Editing a nanobody against a MarR family transcriptional regulator

The target was a transcriptional regulator of the MarR family.

Target sequence: MAACACSSIRKAARAVTELYDGILKPSGLRVTQFALLHVLASAGSTTITRLGQILVIDRTTMTRNLKPLVNQGLITIEAGQDQRTRVVTLTPSGREALAKALPLWEKAQTRVVEGLGRQRWSTLLADLSAVMALARLE

Starting nanobody, numbered sequentially rather than by an antibody scheme: EVQLVESGGGQVETGGSLRLSCQASGSISSYPFLAWFRQRPGKEREFVATIDTRNNDPTYGSSVKGRFTISRDNAKSTVYLQMNSLKPEDTAVYYCYALKLFQYSWGQGTQVTVSS

A model of the two together, with the target as the first chain:
Amino acid sequence: MAACACSSIRKAARAVTELYDGILKPSGLRVTQFALLHVLASAGSTTITRLGQILVIDRTTMTRNLKPLVNQGLITIEAGQDQRTRVVTLTPSGREALAKALPLWEKAQTRVVEGLGRQRWSTLLADLSAVMALARLE
Amino acid sequence: EVQLVESGGGQVETGGSLRLSCQASGSISSYPFLAWFRQRPGKEREFVATIDTRNNDPTYGSSVKGRFTISRDNAKSTVYLQMNSLKPEDTAVYYCYALKLFQYSWGQGTQVTVSS
Repeated sequence: MAACACSSIRKAARAVTELYDGILKPSGLRVTQFALLHVLASAGSTTITRLGQILVIDRTTMTRNLKPLVNQGLITIEAGQDQRTRVVTLTPSGREALAKALPLWEKAQTRVVEGLGRQRWSTLLADLSAVMALARLE
Repeated sequence: EVQLVESGGGQVETGGSLRLSCQASGSISSYPFLAWFRQRPGKEREFVATIDTRNNDPTYGSSVKGRFTISRDNAKSTVYLQMNSLKPEDTAVYYCYALKLFQYSWGQGTQVTVSS
């Protein structure tokens, strides 16, 4: 039963993304925007490059995703010591937006975790981590 | 995973004050996003206050700004919510929350009832 690993994972990611976006809709955030705010709240100010590495998003897509957040005042982007480096910082409004979205995000999280079952969810997380580690070997 | 236990809830008259405590089973300094949420009767859980443990910057929901103060004591692994000028609309179960990079924990909640 050899299924394409890439296709299988991409289909699951798309389906889960659509579920989360639907549940998050009252917050005005898509799950990718929520993830950006979440990483900034957890890791603090960081570069666009580092953010892209954490979220596995290319630079062009990252820039496109960041622009609405800047326009809404949820993040700021400033030049770093190197004029070519851009540092992203979460604003107080961004922290509030994240906080308001957290109960909605947890609703989505609960649906997936309870729907799959806690044991299977733990196994899936471990397997996904293993897959990512394998993909990074040379 | 950090375990969180809230205390300090109870009944208080309009205009009164309460201080909520949230005791953590481990270090709260490893959780840069600490928060209080509440669930009012018949409503969804809503944001009350958050504090960034790295720079001690608080952020408040608009309905509580100026009346509530979030703080923490790392040595005691405790997060506080000082609630002043309480209103009947503040009646809710209050929940402590800790978050780091997609890992989170909720307390079981403590009831606050504000009477007229």

All structures and binding outcomes described here are computational predictions, and none was measured in an experiment.

Step 1. With D57E/Y104G, predicted binding was improved over the starting design. In the binder's CDR3, Tyr104 had packed against target Trp105 and Glu106, whereas glycine only grazed Glu106. In CDR2, Asp57 had made no lasting contact, and the longer glutamate just reached target Pro92. Elsewhere, binder Leu101 gained packing on target Val39, and the salt bridge from binder Glu44 to target Lys107 was lost. Removing the ring may have let CDR3 settle differently, but neither edit was tried alone, so neither could take the credit. Both were carried forward, and this design became the baseline.

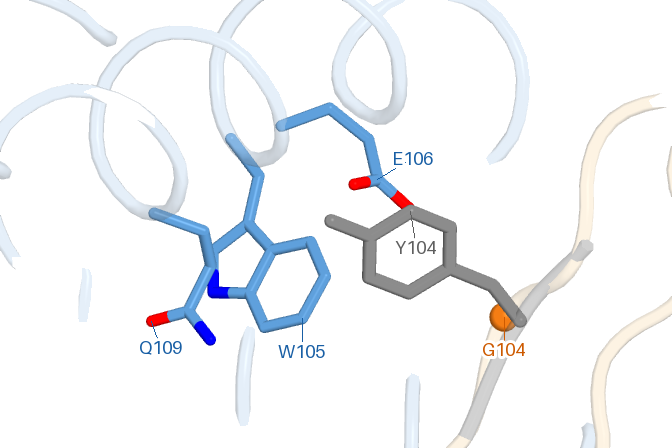
Y104G near target Trp105, Glu106 and Gln109, with the old side chain in gray, the new one in orange and the target's residues in blue. Here and below, any dashes link polar atoms that lie close in one sampled model; the text goes by what most predictions agree on, which may be fewer bonds.

Step 2. T59E/Y97I was predicted to be very harmful. In the baseline, Thr59 of the binder's CDR2 lay against target Glu96, while Tyr97 of CDR3 packed on target Leu102 and hydrogen-bonded to Glu106. The variant could not be placed on the target with confidence, so its contacts were unknown. Glutamate at 59 could have been repelled by target Glu96, and isoleucine at 97 lacked both the reach and the hydroxyl of tyrosine. Either might have been responsible, and both edits were dropped.

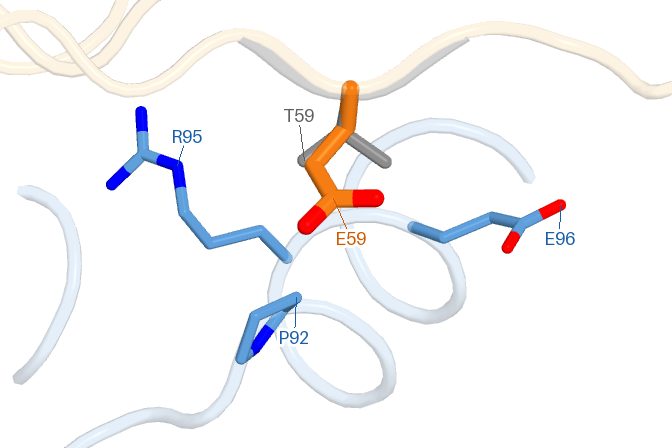
T59E near target Pro92, Arg95 and Glu96, with the variant laid onto the earlier design's pose.

Step 3. The CDR3 pair F102T/G104R left predicted binding essentially unchanged. Binder Phe102 had packed on target His38 and Val39, with a backbone hydrogen bond to His38, and threonine kept no stable contact. Arginine at 104, however, packed on target Trp105 and Glu106 and formed a salt bridge with the latter. Binder Glu44 also recovered its salt bridge to target Lys107, while binder Leu101 lost packing on target Val39 and Ser42. Gains at one end of the loop may have offset losses at the other. The baseline stayed as it was.

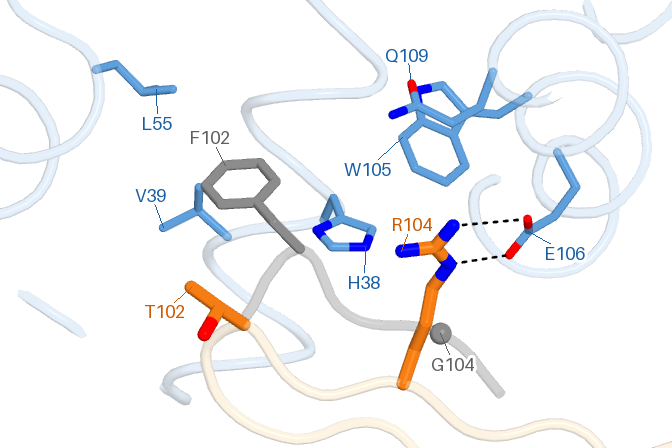
F102T/G104R with target His38, Val39, Leu55, Trp105, Glu106 and Gln109.

Step 4. F33L/D52E was predicted to be harmless, though it offered no gain. Phe33, in the binder's CDR1, had rested on a largely nonpolar helical patch formed by target Arg95, Leu98, Ala99 and Leu102. The smaller leucine only brushed Arg95. In CDR2, glutamate at 52 still packed on Arg95 but lost the salt bridge that aspartate had made. Binder Glu57 now formed a salt bridge with that arginine instead, which may have compensated. The result suggested that position 33 could do without an aromatic ring, at least in this combination. Neither edit was kept.

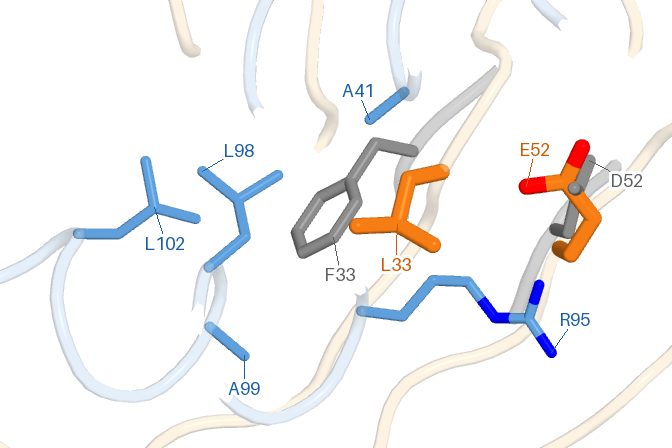
F33L/D52E with target Ala41, Arg95, Leu98, Ala99 and Leu102.

Step 5. Computed binding went down with the single edit I51H. Ile51, in the binder's CDR2, had made only marginal contact with target Arg95, and histidine made no persistent contact at all. So small a change at the interface did not explain the outcome. This residue usually packs into the nanobody's own fold, so a polar ring may have unsettled the support for CDR2. Isoleucine was retained.

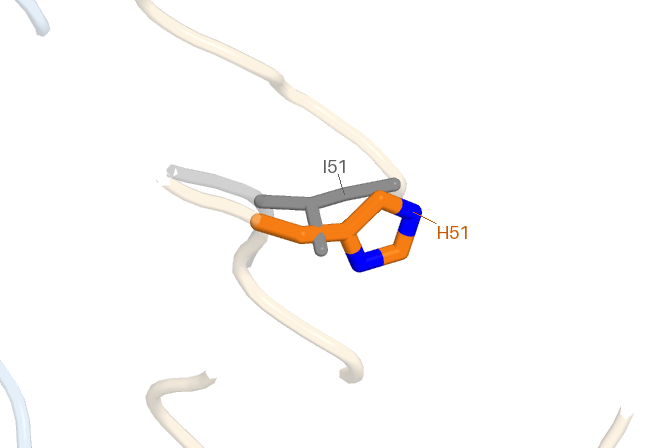
I51H, with no target residue close enough to be drawn.

Step 6. R54E/Y97I was predicted to impair binding severely. Arg54, in the binder's CDR2, had donated hydrogen bonds to the backbone of target Ala41 and Ala43 at the end of a helix, although it also lay near the like charge of target Arg95. No reliable pose emerged for the variant. Glutamate would have removed that repulsion, but it could not donate hydrogen bonds to backbone carbonyls. Y97I again removed the tyrosine that had bridged target Leu102 and Glu106. Its presence here and in step 2 made it a suspect, without isolating it. The pair was discarded.

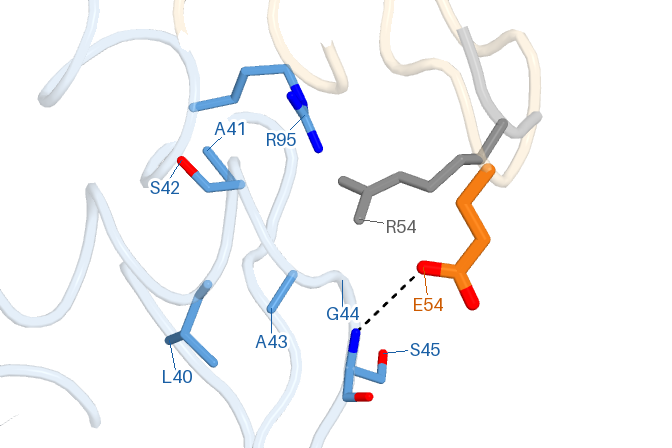
R54E beside target residues Leu40 through Ser45 and Arg95.

Step 7. Predicted binding was reduced by F33E/D52Q. Glutamate at binder position 33 formed a salt bridge with target Arg95, but gave up phenylalanine's packing on the patch around Leu98, Ala99 and Leu102. Glutamine at 52 still packed on Arg95, with a hydrogen bond in place of aspartate's salt bridge. Binder Arg54 also lost its bond to the backbone of target Ala41, and binder Phe102 its backbone bond to target His38. In effect, a negative charge had moved next to a nonpolar surface, where shedding water was probably costly. The edits were not adopted.

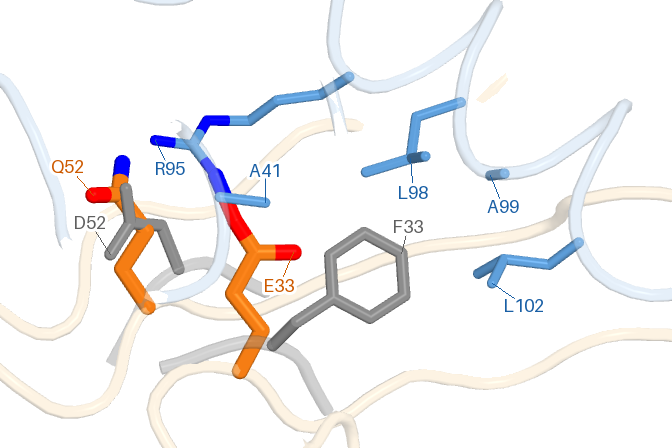
F33E/D52Q with target Ala41, Arg95, Leu98, Ala99 and Leu102.

Step 8. L99M, in the binder's CDR3, was predicted to be helpful. Leucine and methionine both packed on target His38, so the partner at this position stayed the same. The visible change was further along the loop, where binder Phe102 lost its packing and backbone hydrogen bond with His38 and came to rest on target Ile54. Methionine is unbranched and more flexible than leucine, and it may have fitted beside the histidine more comfortably while remaining nonpolar. Because the edit was made alone, the gain could be assigned to it. Met99 joined the baseline.

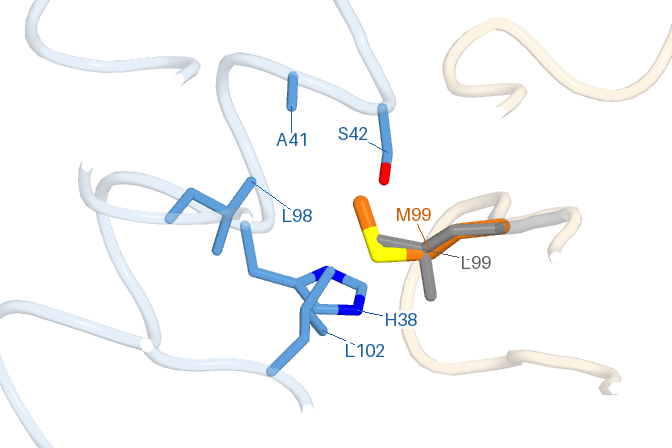
L99M with target His38, Ala41, Ser42, Leu98 and Leu102.

Step 9. Computed binding fell sharply with M99N/K100Y, both in CDR3. Asparagine at 99 replaced methionine's packing on target His38 with a hydrogen bond. Binder Lys100 had only skimmed target His38 and Ser42, and tyrosine packed on Ser42. The rest of the loop shifted: binder Leu101 left target Val39, and binder Phe102 moved from target Ile54 to Phe34 and Ala35. A short polar side chain was probably a poor substitute for methionine, though the bulky tyrosine or the loss of lysine's charge could also have contributed. The baseline was retained.

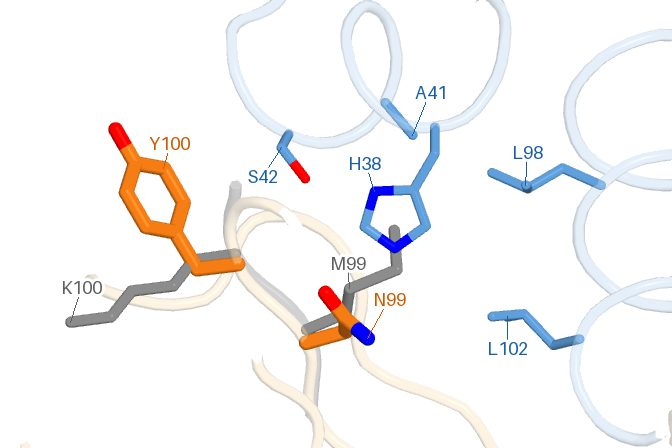
M99N/K100Y with target His38, Ala41, Ser42, Leu98 and Leu102.

Step 10. On its own, F33D was predicted to be harmful. Like the glutamate in step 7, aspartate in this CDR1 position formed a salt bridge with target Arg95 and lost the packing on the neighboring nonpolar patch. Hydrogen bonds gained from binder Tyr97 to target Glu106, and from the backbone of binder Phe102 to target His38, did not rescue it. With no second edit to blame, this was cleaner evidence that an acid suited position 33 poorly, even with a charged partner available. It was dropped.

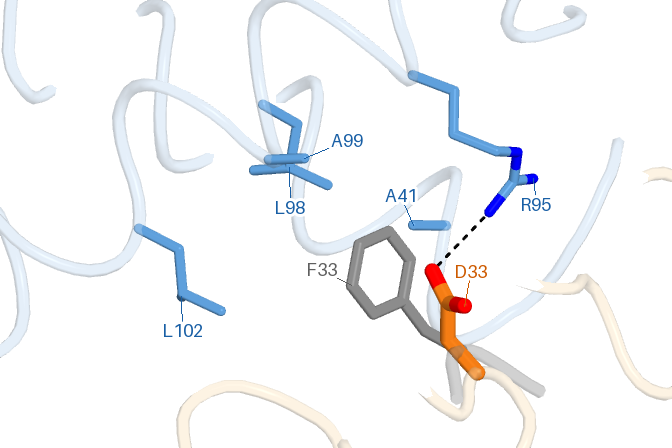
F33D with target Ala41, Arg95, Leu98, Ala99 and Leu102.

Step 11. With D52G/L101Y, predicted binding was reduced. Glycine in CDR2 lost the salt bridge to target Arg95 and hardly reached that residue. In CDR3, Leu101 had packed on target Val39 and Ser42 and made a backbone hydrogen bond to Ser42, whereas tyrosine kept only the packing on Ser42. Binder Arg54 also lost its bond to the backbone of target Ala41. Two separate anchoring points had thus been loosened, and their shares of the loss could not be told apart. Neither edit was carried forward.

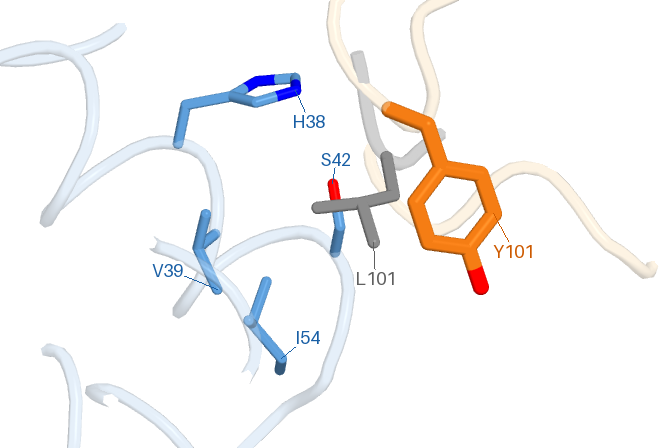
L101Y with target His38, Val39, Ser42 and Ile54.

Step 12. F102Y made no appreciable difference to predicted binding. The binder's Phe102 had packed on target Val39 and Ile54, while tyrosine made only glancing contact with His38 and Ile54. This CDR3 ring had already changed partners from one variant to another, which suggested a forgiving location with room for a hydroxyl. The baseline kept phenylalanine.

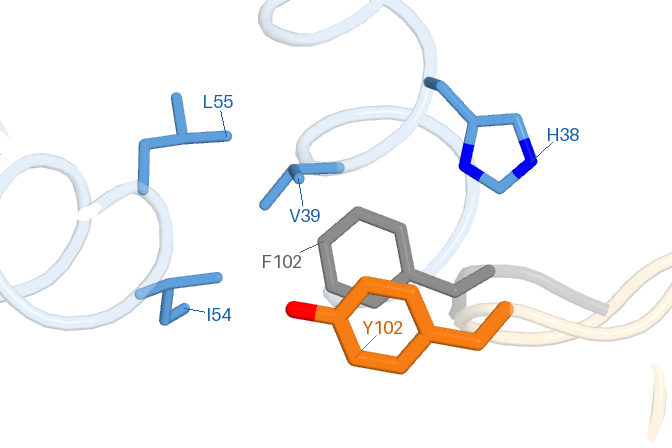
F102Y with target His38, Val39, Ile54 and Leu55.

Step 13. F33S/L101I was predicted to impair binding greatly. Serine in CDR1 made no sustained contact with the target patch that phenylalanine had covered. Isoleucine in CDR3 preserved the packing and backbone hydrogen bond with target Ser42, but lost leucine's contact with Val39. A small polar residue at 33 fitted the pattern of losses seen with the acids, although isoleucine's branching close to the backbone might also have strained CDR3. Both edits were set aside.

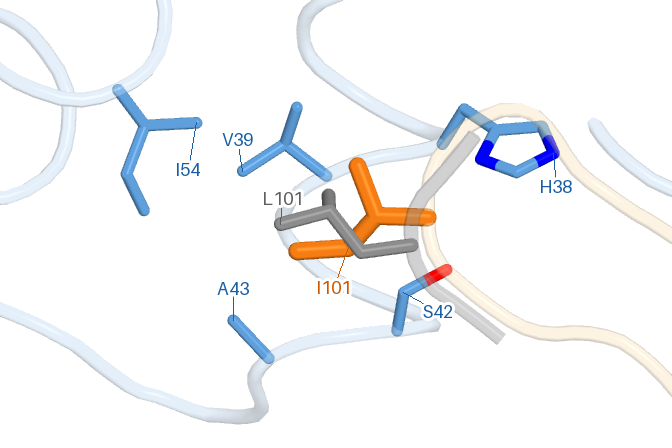
L101I with target His38, Val39, Ser42, Ala43 and Ile54.

Step 14. Computed binding went down steeply for the CDR3 pair M99E/K100S. Glutamate at 99 still packed on target His38 and added a hydrogen bond to it. Serine at 100 lost lysine's faint contact with His38 and only brushed Ser42, while binder Phe102 moved from target Ile54 to His38. These contacts alone did not account for so large a loss. As in step 9, position 99 had become polar and position 100 had lost its positive charge, and either could have mattered. The baseline stood.

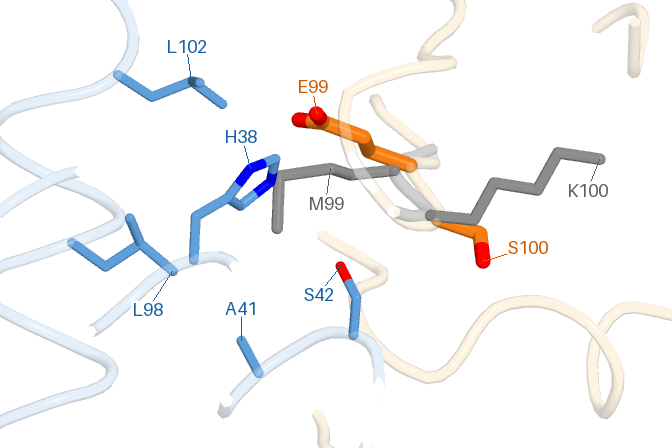
M99E/K100S with target His38, Ala41, Ser42, Leu98 and Leu102.

Step 15. The lone edit P32I was predicted to be highly harmful. Pro32, in the binder's CDR1, had packed on target Ser42, and with isoleucine there was no trustworthy model of the complex. Proline is compact and restricts the backbone, so it may have held CDR1 in a shape that fitted the end of the target helix. A bulkier, branched residue could have disturbed that shape or crowded Ser42. Proline stayed.

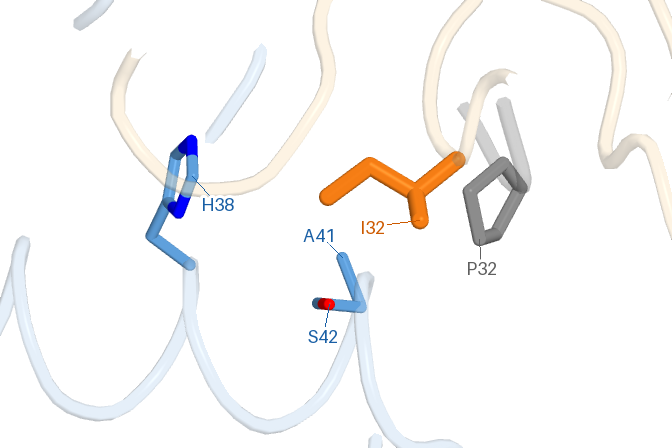
P32I with target His38, Ala41 and Ser42.

Step 16. Predicted binding was greatly reduced with F33E/M99H, and the binder adopted a different pose. Glutamate at 33 left the patch around target Leu98, forming a salt bridge with Arg118, a hydrogen bond with Trp121 and packing on Leu125. Histidine at 99 also packed on target Leu125 instead of His38. These contacts belonged to another site, so they were not additions to the existing interface. Making two central nonpolar residues polar may have left the original pose unfavorable. The variant was discarded.

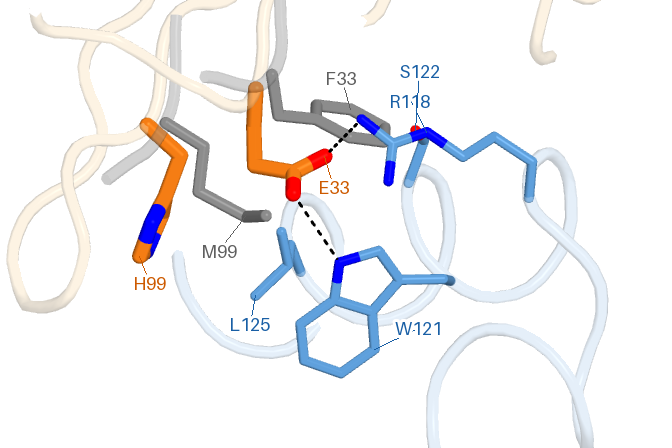
F33E/M99H with target Arg118, Trp121, Ser122 and Leu125, with the old binder laid onto the new pose.

Step 17. F33M/K100R was predicted to improve binding. Methionine in CDR1 only grazed target Leu102, giving up most of phenylalanine's packing, and arginine in CDR3 touched target His38 and Ser42 as lightly as lysine had. Binder Tyr97 gained a hydrogen bond to target Glu106, while binder Phe102 left target Ile54, packed on Ala35 and formed a backbone hydrogen bond with His38. The same shifts had accompanied a loss in step 10, so they did not explain the gain by themselves. Together with step 4, the result suggested that nonpolar character mattered more at 33 than extensive packing. Both edits entered the baseline, with their separate contributions unresolved.

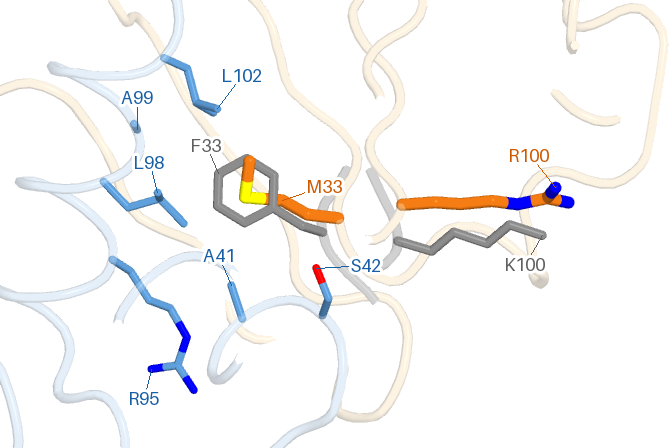
F33M/K100R with target Ala41, Ser42, Arg95, Leu98, Ala99 and Leu102.

Step 18. Computed binding dropped markedly with N55E/M99L. Neither asparagine nor glutamate at 55, in the binder's CDR2, made a lasting target contact. Leucine at 99 kept the packing on target His38 but lost methionine's contact with target Leu102. Binder Tyr97 lost its hydrogen bond to target Glu106, and binder Leu101 lost both its packing on target Val39 and its backbone bond to Ser42. Closer packing by binder Met33 did not make up the difference. This agreed with the preference for methionine in step 8, although the added charge at 55 could have contributed. Neither edit was kept.

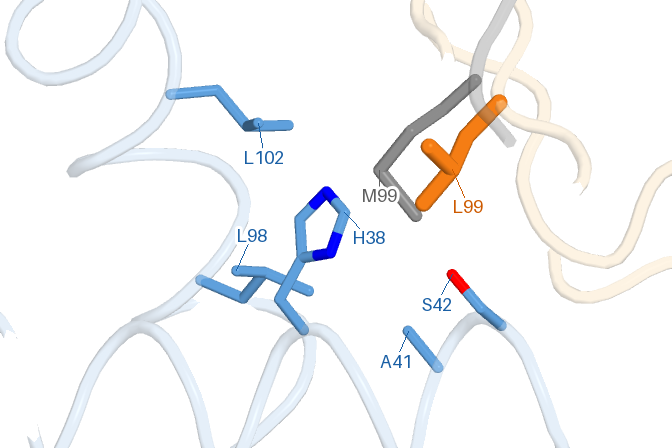
M99L with target His38, Ala41, Ser42, Leu98 and Leu102.

The best design overall was the baseline from step 17, carrying F33M/D57E/L99M/K100R/Y104G. Its predicted binding was greatly improved over the start, and its interface was modelled with confidence.

Final sequence: EVQLVESGGGQVETGGSLRLSCQASGSISSYPMLAWFRQRPGKEREFVATIDTRNNEPTYGSSVKGRFTISRDNAKSTVYLQMNSLKPEDTAVYYCYAMRLFQGSWGQGTQVTVSS

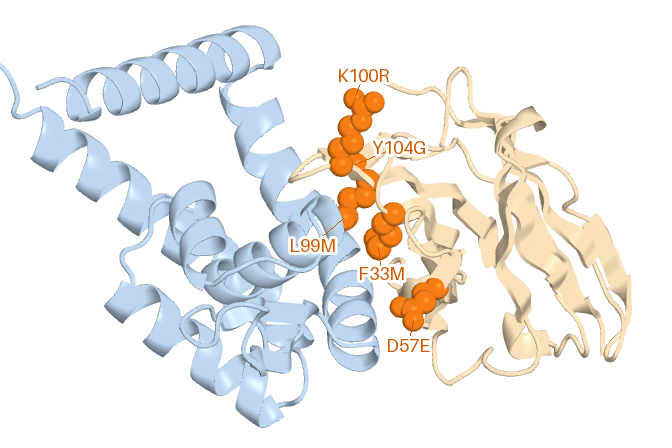
The whole final complex, with the target in pale blue, the binder in pale orange and the side chains that differ from the start as orange spheres.

The predictions favored a binder that covered two helical stretches of the target, Ala35 to Ser42 and Arg95 to Lys107. On the first, binder Pro32 and Leu101 packed against target Ser42, with Leu101 also reaching Val39, and binder Phe102 lay on target Ala35, His38 and Val39. Binder Met99 spanned target His38 and Leu102. On the second, binder Tyr97 met target Leu102 and Glu106, and the framework residues Phe37, Arg45, Phe47 and Trp106, which were never edited, supplied further packing. Polar anchors ran from binder Asp52 to target Arg95, from binder Glu44 to target Lys107, and from binder Arg54 to the backbone of target Ala41 and Ser42.

The clearest computed preferences in the binder were for proline at 32, isoleucine at 51, a nonpolar residue at 33 and flexible, nonpolar methionine at 99. Combined edits gave less certain support to an acid at 52, tyrosine at 97, a positive charge at 100 and leucine at 101, while 102 and 104 appeared more tolerant. The predictions argued against polar or acidic side chains at 33 and 99, even when they offered a new salt bridge or hydrogen bond, and for caution in removing Arg54 or placing an acid opposite target Glu96.